The target is a PDZ GRASP-type domain-containing protein from Stentor coeruleus, possibly just one domain of it.

Target sequence: MGGSESRPGYRIMEILNNSPGDKESFQIFLDFIVSLNGTNLIESQLPFQELIKANENCPITLGVLNLLTSEIREVIITPSKWEGEGLLGINLRYEDSIEASQSIMHITSIRPNSPASNVGLVVGDYILGSKEAKIKSANDIQTIIYKNGEITLVIFNKESNKVFPVLLESVDGYIGIEVATGVFHRLSS

Starting minibinder: LARKVREAKERMRELFREGKLTGEAIERELEKIDPSVTVAYVELEYDPKTNELSVSIGPDIKGV

Backbone model:
């Protein structure tokens, strides 16, 4: 088999408050929608929005891949009108889940009294990415810090089982973390 | 959507090898994917170890 990019999906980027999607246990950045009613979304000829619209008020089963567990679970949801935009209230990004998994970083050290320490990052936190830029490595973080002085990172804390954004502002390019990728992402759920 | 994204990445790699990958060529290839989809990012990185262009494309699907 040629090609290393063999598992695209619809990454959950945002869930709107009080939406049909907000009633489910989705984890932003970690969860990818990969199927609808047993049909692989990758080969669908219809836009995802049209598939959802066609099922308004009808229960559907979504196949959901989680990057940490590498397992697919089924989520039953009924697309329906609510006070906000869309029928699920979910914003997605089409991405390769293998690449996304390989880009997850694990914080291995935090310098005391550093910008990272001051915003509450701890060793063991995962850096899942950023909403504004693709993050593949520590170098990407430093590049953004160099250009902007700051970066918003999407963090997963295993103890709390929560995904949350953190604004990390540098002091003259200094942020105070060390990270690892790839080899250290052998996680138990 | 998967096939169109994969084809766009490969066309960009070919254009890069030919020295023809311009901003206009990138935009043209992105429009072939799906003109109704907003692309959140396109990132290009040359890997001298493999002598290959790494292409990442992130189309956004909002309001679902």
């Amino acid at each position: 088999m040629g090609g290393s990019e063999s598992r695209p999906g619809y990454r959950i980027m945002e869930i709107l408050n009080n939406s049909p999607g907000d009633k489910e246990s989705f984890q932003i950045f970690l969860d990818f929608i990969v199927s609808l009613n047993g049909t692989n979304l990758i080969e669908s000829q219809l836009p995802f929005q049209e598939l959802i619209k066609a099922n308004e008020n009808c229960p559907i089963t979504l196949g959901v891949l989680n990057l940490l567990t590498s397992e697919i679970r089924e989520v039953i949801i009924t697309p329906s009108k609510w006070e906000g935009e869309g029928l699920l209230g979910i914003n997605l990004r089409y991405e390769d889940s293998i690449e996304a998994s390989q880009s997850i970083m694990h914080i291995t050290s935090i310098r005391p009294n550093s910008p990272a320490s001051n915003v509450g990052l701890v060793v063991g936190d995962y850096i899942l990415g950023s909403k504004e830029a693709k993050i593949k490595s520590a170098n990407d973080i430093q590049t953004i810090i160099y250009k902007n002085g700051e970066i918003t990172l999407v963090i997963f804390n295993k103890e709390s089982n929560k995904v949350f954004p953190v604004l990390l502002e540098s002091v003259d390019g200094y942020i105070g973390i060390e990270v690892a990728t790839g080899v250290f992402h052998r996680l138990s759920s | 959507l998967a096939r169109k994204v994969r084809e766009a990445k490969e066309r960009m790699r070919e254009l890069f090898r030919e020295g023809k990958l311009t901003g206009e060529a990138i935009e043209r290839e992105l429009e072939k994917i799906d003109p109704s989809v907003t692309v959140a990012y396109v990132e290009l990185e040359y890997d001298p170890k493999t002598n290959e262009l790494s292409v990442s494309i992130g189309p956004d699907i909002k309001g679902v």

All structures and binding outcomes here are computed predictions, not measurements.

## Variant 1

Q: Binder Lys9, in the first helix, has no steady contact with the target. What happens on changing lysine 9 to tyrosine?

A: The substitution is predicted to destabilize the complex, and the binder's placement becomes uncertain. With no lysine contact to lose, the interface offers no clear explanation. The starting design remains the incumbent, the best so far.

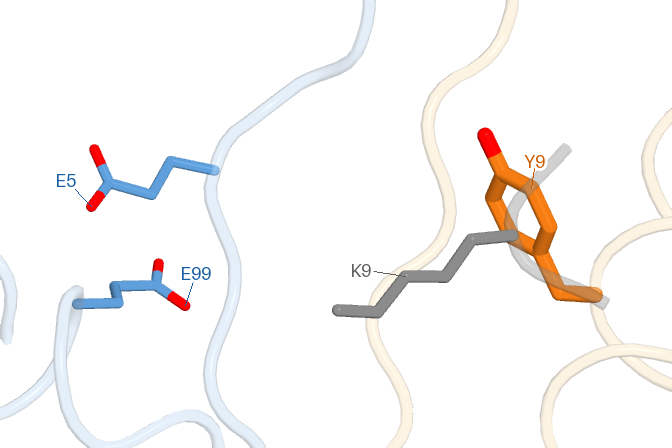
Lysine 9 to tyrosine near target Glu5 and Glu99, with the old side chain gray, the new one orange and target residues blue. Only one of the repeated predictions is pictured each time, with dashes for its possible hydrogen bonds; some don't hold up in repeat predictions, and the text doesn't count them.

## Variant 2

Q: Binder Ala2, at the start of the first helix, rests against target Ile42. How does alanine 2 to proline fare?

A: It is predicted to stabilize the complex and becomes the incumbent. Pro2 keeps the Ile42 contact and also reaches target Tyr94. Proline is well tolerated at the start of a helix, and its ring probably covers more of this hydrophobic patch than a methyl group can.

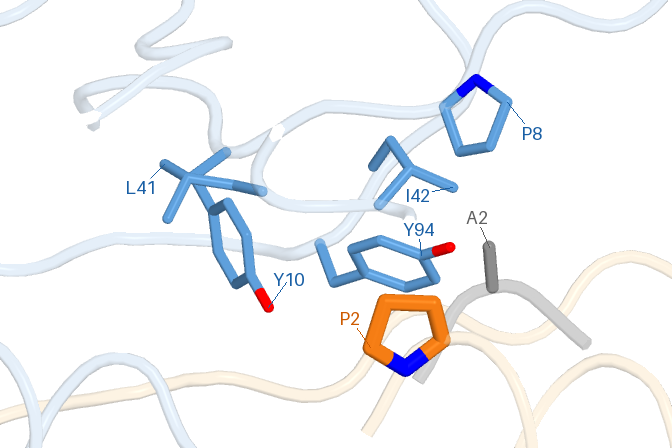
Alanine 2 to proline, with target residues including Ile42 and Tyr94.

## Variant 3

Q: Binder Lys62, in the C-terminal tail, lies against target Asn91. What follows from lysine 62 to tyrosine?

A: A large predicted destabilization follows, with no reliable binding arrangement. A rigid aromatic ring may fit poorly where a slender, flexible, charged chain lay along a polar residue. Lys62 stays.

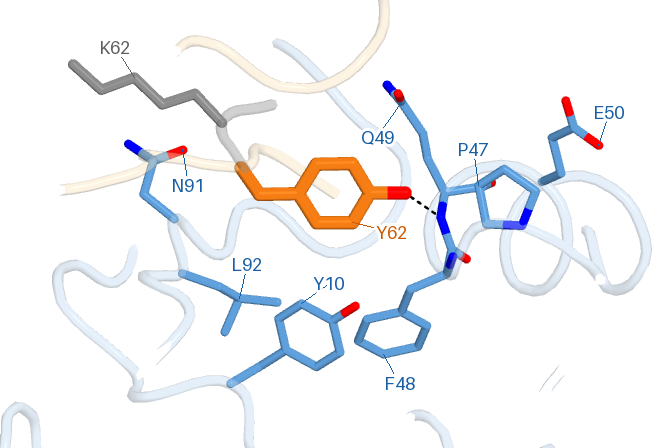
Lysine 62 to tyrosine, with target residues including Phe48, Gln49 and Asn91.

## Variant 4

Q: Binder Leu1 touches target Tyr94, and Asp60, in the binder's second strand, forms a salt bridge with target Arg93. What do leucine 1 to isoleucine and aspartate 60 to glutamate do together?

A: Although both are conservative, the pair is predicted to destabilize the complex greatly and is dropped. No dependable structure of the complex emerges. Earlier branching at position 1 or a longer acid at position 60 could upset the fit, but their effects cannot be separated.

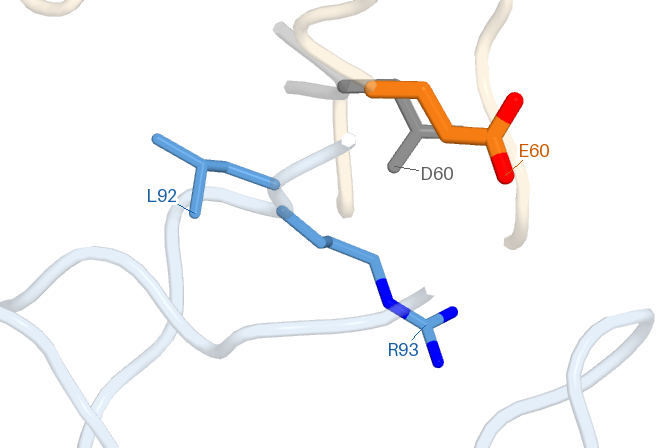
Aspartate 60 to glutamate, with target Leu92 and Arg93.

## Variant 5

Q: Binder Val37 is a loop residue with no lasting target contact. Ile61, in the second strand, touches target Tyr10, Gln49, Leu92, Arg93 and Tyr94, and pairs its backbone with Leu92. What about valine 37 to threonine with isoleucine 61 to proline?

A: The complex is predicted to be much less stable, and the binder cannot be placed with confidence. Proline is the likelier cause, since it lacks the amide hydrogen used in strand pairing, though this variant does not isolate it. The incumbent stands.

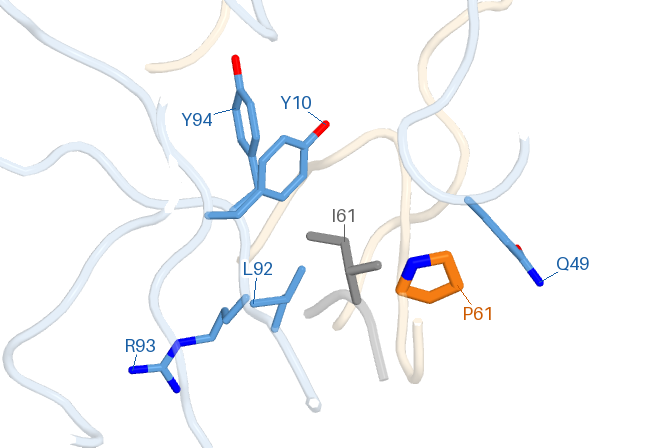
Isoleucine 61 to proline, with target Tyr10, Gln49, Leu92, Arg93 and Tyr94.

## Variant 6

Q: In the binder's tail, the backbone of Gly63 hydrogen-bonds to target Asn91. What is the effect of glycine 63 to lysine?

A: This substitution alone is predicted to destabilize the complex severely, leaving the binding mode unresolved. The tail may need glycine's small size or its freedom to adopt unusual backbone angles. Gly63 is retained.

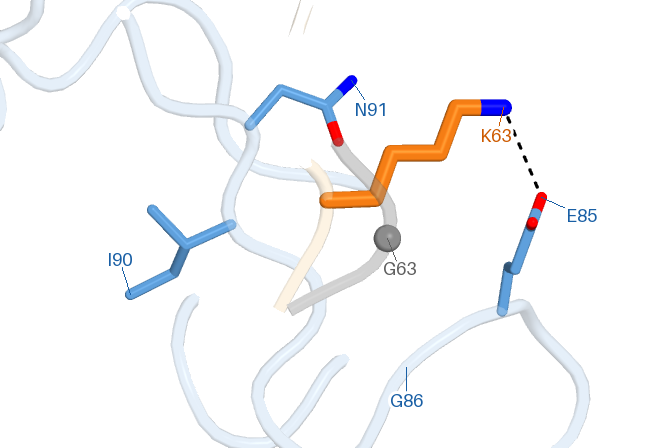
Glycine 63 to lysine, with target Glu85, Gly86, Ile90 and Asn91.

## Variant 7

Q: Binder Ile57, in the second strand, only grazes target Tyr94. How does isoleucine 57 to leucine compare?

A: Predicted stability is essentially unchanged, so the incumbent is kept. Leu57 brushes Tyr94 just as lightly. Exchanging similar hydrophobic side chains at the interface's margin probably gives the target little to distinguish.

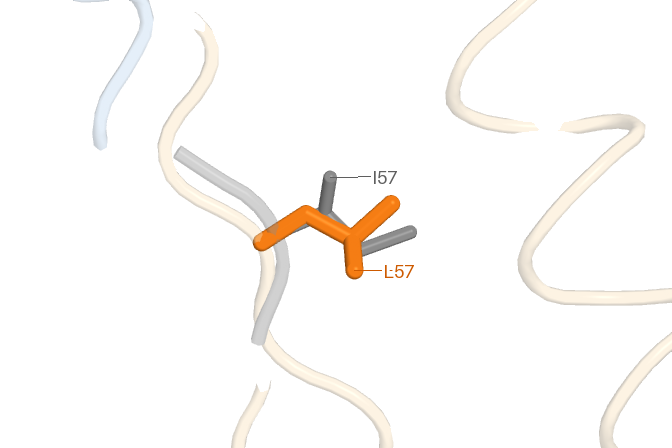
Isoleucine 57 to leucine, with no target residue near enough to be drawn.

## Variant 8

Q: Binder Leu1 sits against target Tyr94, while Glu52, in the second strand, makes only glancing contact with target Met1. What comes of leucine 1 to histidine plus glutamate 52 to valine?

A: Together they are predicted to destabilize the complex sharply, and neither is kept. The modelled docking is unreliable. A more polar histidine may suit Tyr94 less well than leucine does, but the valine could also contribute.

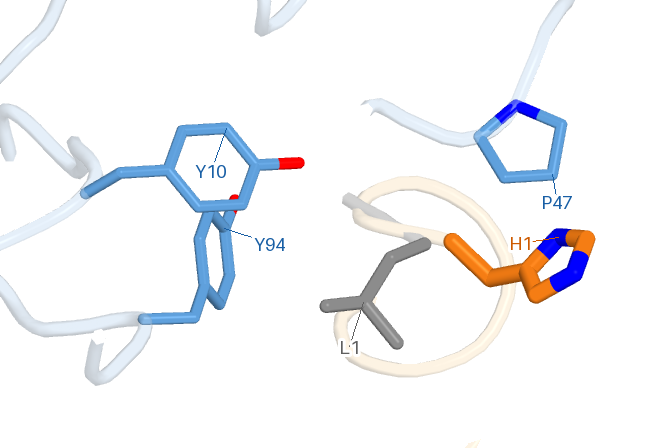
Leucine 1 to histidine, laid onto the earlier design's pose, with target Tyr10, Pro47 and Tyr94.

## Variant 9

Q: Binder Glu43, in the first strand, touches target Lys134 and forms a salt bridge with Lys136. The terminal Val64 nestles against target Phe48 and Ile52 and makes backbone hydrogen bonds with Leu88, Gly89 and Ile90. What results from glutamate 43 to glutamine and valine 64 to tyrosine?

A: The prediction is a far less stable complex with no well-defined arrangement, so the incumbent holds. Glutamine removes a charge facing two lysines, and tyrosine may be too large for the valine's pocket. Either or both could be responsible.

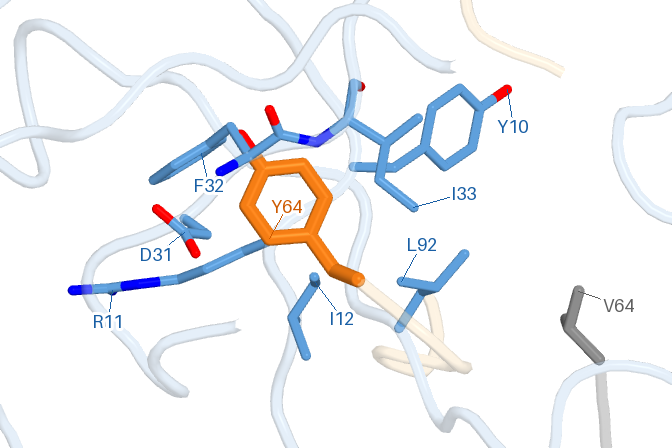
Valine 64 to tyrosine, laid onto the earlier design's pose, with target residues including Tyr10, Phe32 and Leu92.

## Variant 10

Q: Binder Ile33 lies in a loop without steady target contact, and Glu43 engages target Lys134 and Lys136. How do isoleucine 33 to leucine and glutamate 43 to aspartate fare?

A: They are predicted to stabilize the complex, and both enter the incumbent. Leu33 still has no steady contact, while Asp43 preserves the Lys134 contact and the Lys136 salt bridge. Binder Ser56 now packs against Lys134, and binder Ala40 loses touch with target Arg93. A shorter acid may settle better beside the lysines, but an indirect effect of Leu33 is also possible.

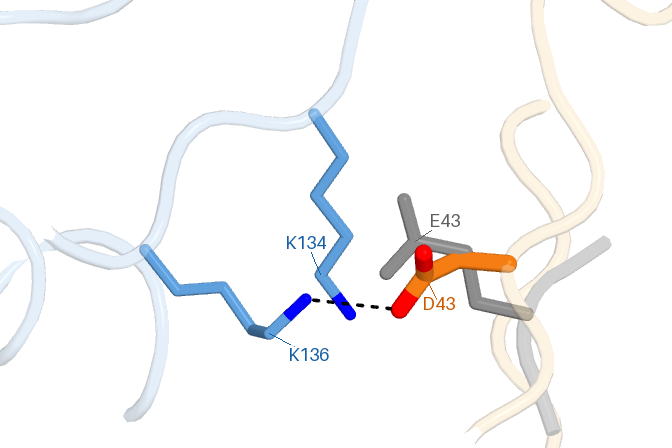
Glutamate 43 to aspartate, with target Lys134 and Lys136.

## Variant 11

Q: Binder Lys62 still rests on target Asn91. What does lysine 62 to arginine do?

A: It leaves predicted stability about where it was and is not carried forward. Arg62 keeps the Asn91 contact and adds a salt bridge to target Glu14. The new bridge may gain little because charged groups give up water and mobility to pair. Unlike tyrosine, a second long, basic side chain is tolerated here.

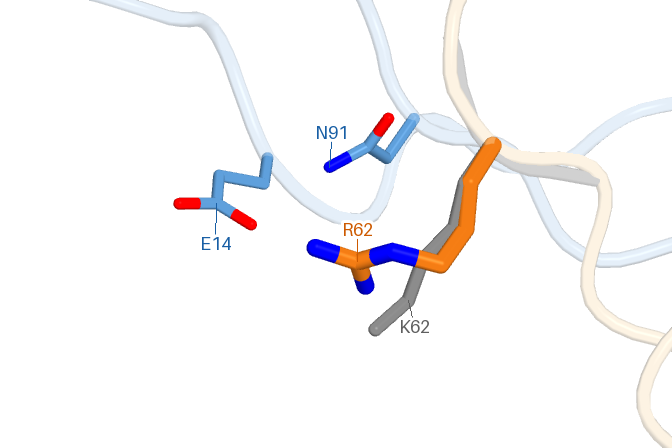
Lysine 62 to arginine, with target Glu14 and Asn91.

## Variant 12

Q: Binder Ile61 contacts target Tyr10, Gln49 and the Leu92 to Tyr94 stretch, and Gly63 hydrogen-bonds to target Asn91. What happens with isoleucine 61 to valine and glycine 63 to methionine?

A: The pair is predicted to destabilize the complex heavily and is set aside, with the binder's position left in doubt. As lysine alone was so damaging at position 63, losing glycine is a plausible cause, although the smaller valine may also pack less fully.

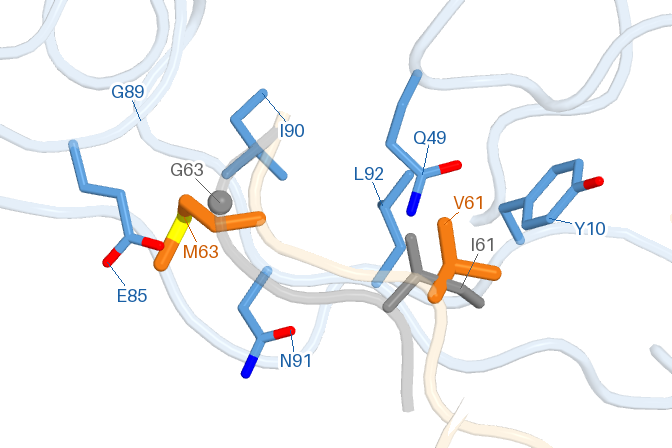
Isoleucine 61 to valine and glycine 63 to methionine, with target residues including Tyr10, Gln49, Asn91 and Leu92.

## Variant 13

Q: Binder Leu1 contacts target Tyr94, and Glu45, in the first strand, forms a salt bridge with target Lys136. What is the result of leucine 1 to lysine with glutamate 45 to arginine?

A: Predicted stability falls steeply, and no trustworthy binding geometry remains. Arginine would confront Lys136 with a like charge, while lysine puts a charge in place of a hydrophobic contact. The blame cannot be divided, and the incumbent stays.

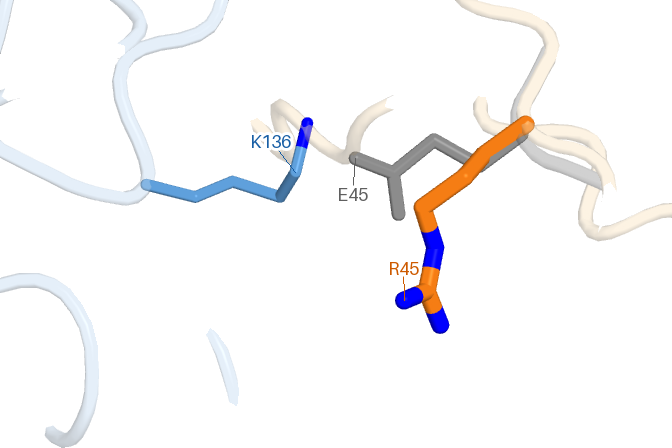
Glutamate 45 to arginine, laid onto the earlier design's pose, with target Lys136.

## Variant 14

Q: Binder Asp34, in a loop, has no regular target contact, whereas Glu45 pairs with target Lys136. What do aspartate 34 to asparagine and glutamate 45 to proline bring?

A: They are predicted to destabilize the complex and are not kept. Neither new residue holds a steady contact, so the salt bridge from position 45 is gone. Binder Asp43 and Ser56 stop packing against target Lys134, though Ala40 regains target Arg93. Proline probably costs both a useful charge and some strand regularity, but Asn34 may contribute too.

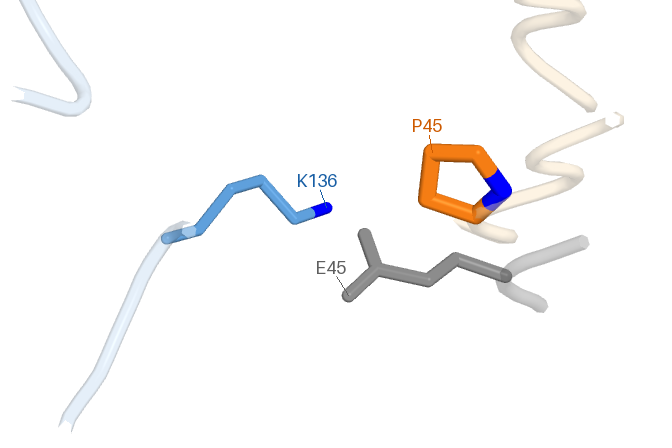
Glutamate 45 to proline, with target Lys136.

## Variant 15

Q: Binder Ser36, in a loop, just brushes target Gln49. Pro59, in the second strand, packs against target Tyr94 and shares a backbone hydrogen bond with it. How do serine 36 to aspartate and proline 59 to valine fare?

A: They are predicted to stabilize the complex greatly, and both join the incumbent. Asp36 has no steady target contact, and Val59 keeps the backbone bond to Tyr94 but not the packing. Binder Ala40 regains target Arg93, Ser56 loses its contacts with target Lys134, and Ile61 stops packing against target Leu92. These contacts do not explain the gain. Valine favors strands and may regularize this one, but its effect cannot be separated from that of Asp36.

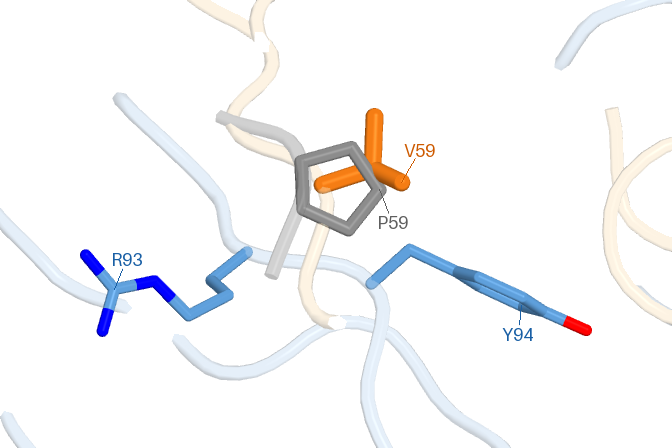
Proline 59 to valine, with target Arg93 and Tyr94.

## What the predictions favor

The best design carries Pro2, Leu33, Asp36, Asp43 and Val59. Its modelled interface is confident, and its complex is predicted to be far more stable than the starting one.

Final sequence: LPRKVREAKERMRELFREGKLTGEAIERELEKLDPDVTVAYVDLEYDPKTNELSVSIGVDIKGV

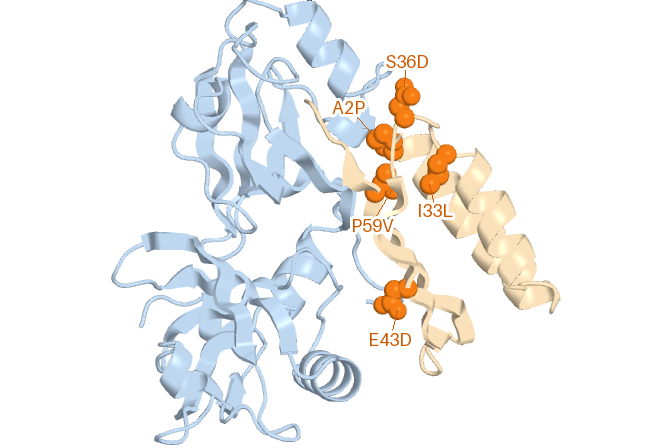
The final complex, with the target pale blue, the binder pale orange and side chains that differ from the start as orange spheres.

The predictions favor a binder whose C-terminal residues 59 to 64 run along target Leu88 to Tyr94, held by backbone hydrogen bonds. They favor a small hydrophobic terminus, Val64, against target Phe48 and Leu92, preceded by glycine at 63 and lysine or arginine at 62. Binder Ile61 packs against target Tyr10 and Gln49, Asp60 pairs with target Arg93, and strand-forming valine appears to suit position 59.

Two flanking patches complete the modelled interface. Nonpolar binder Leu1, Pro2 and Val5 cover target Tyr94, with Pro2 also reaching Ile42. Acidic binder Asp43 and Glu45 meet the target's Lys134 and Lys136 patch, while nearby Tyr41 and Ser56 hydrogen-bond to target Glu95 and Glu99, respectively.

The clearest things to avoid are tyrosine at 62, a long side chain at 63 and, less severely, tyrosine at 9. Paired substitutions also suggest caution about proline at 45 or 61, a large aromatic at 64, replacing Leu1 or Asp60, and removing the negative charges that face the target's lysines.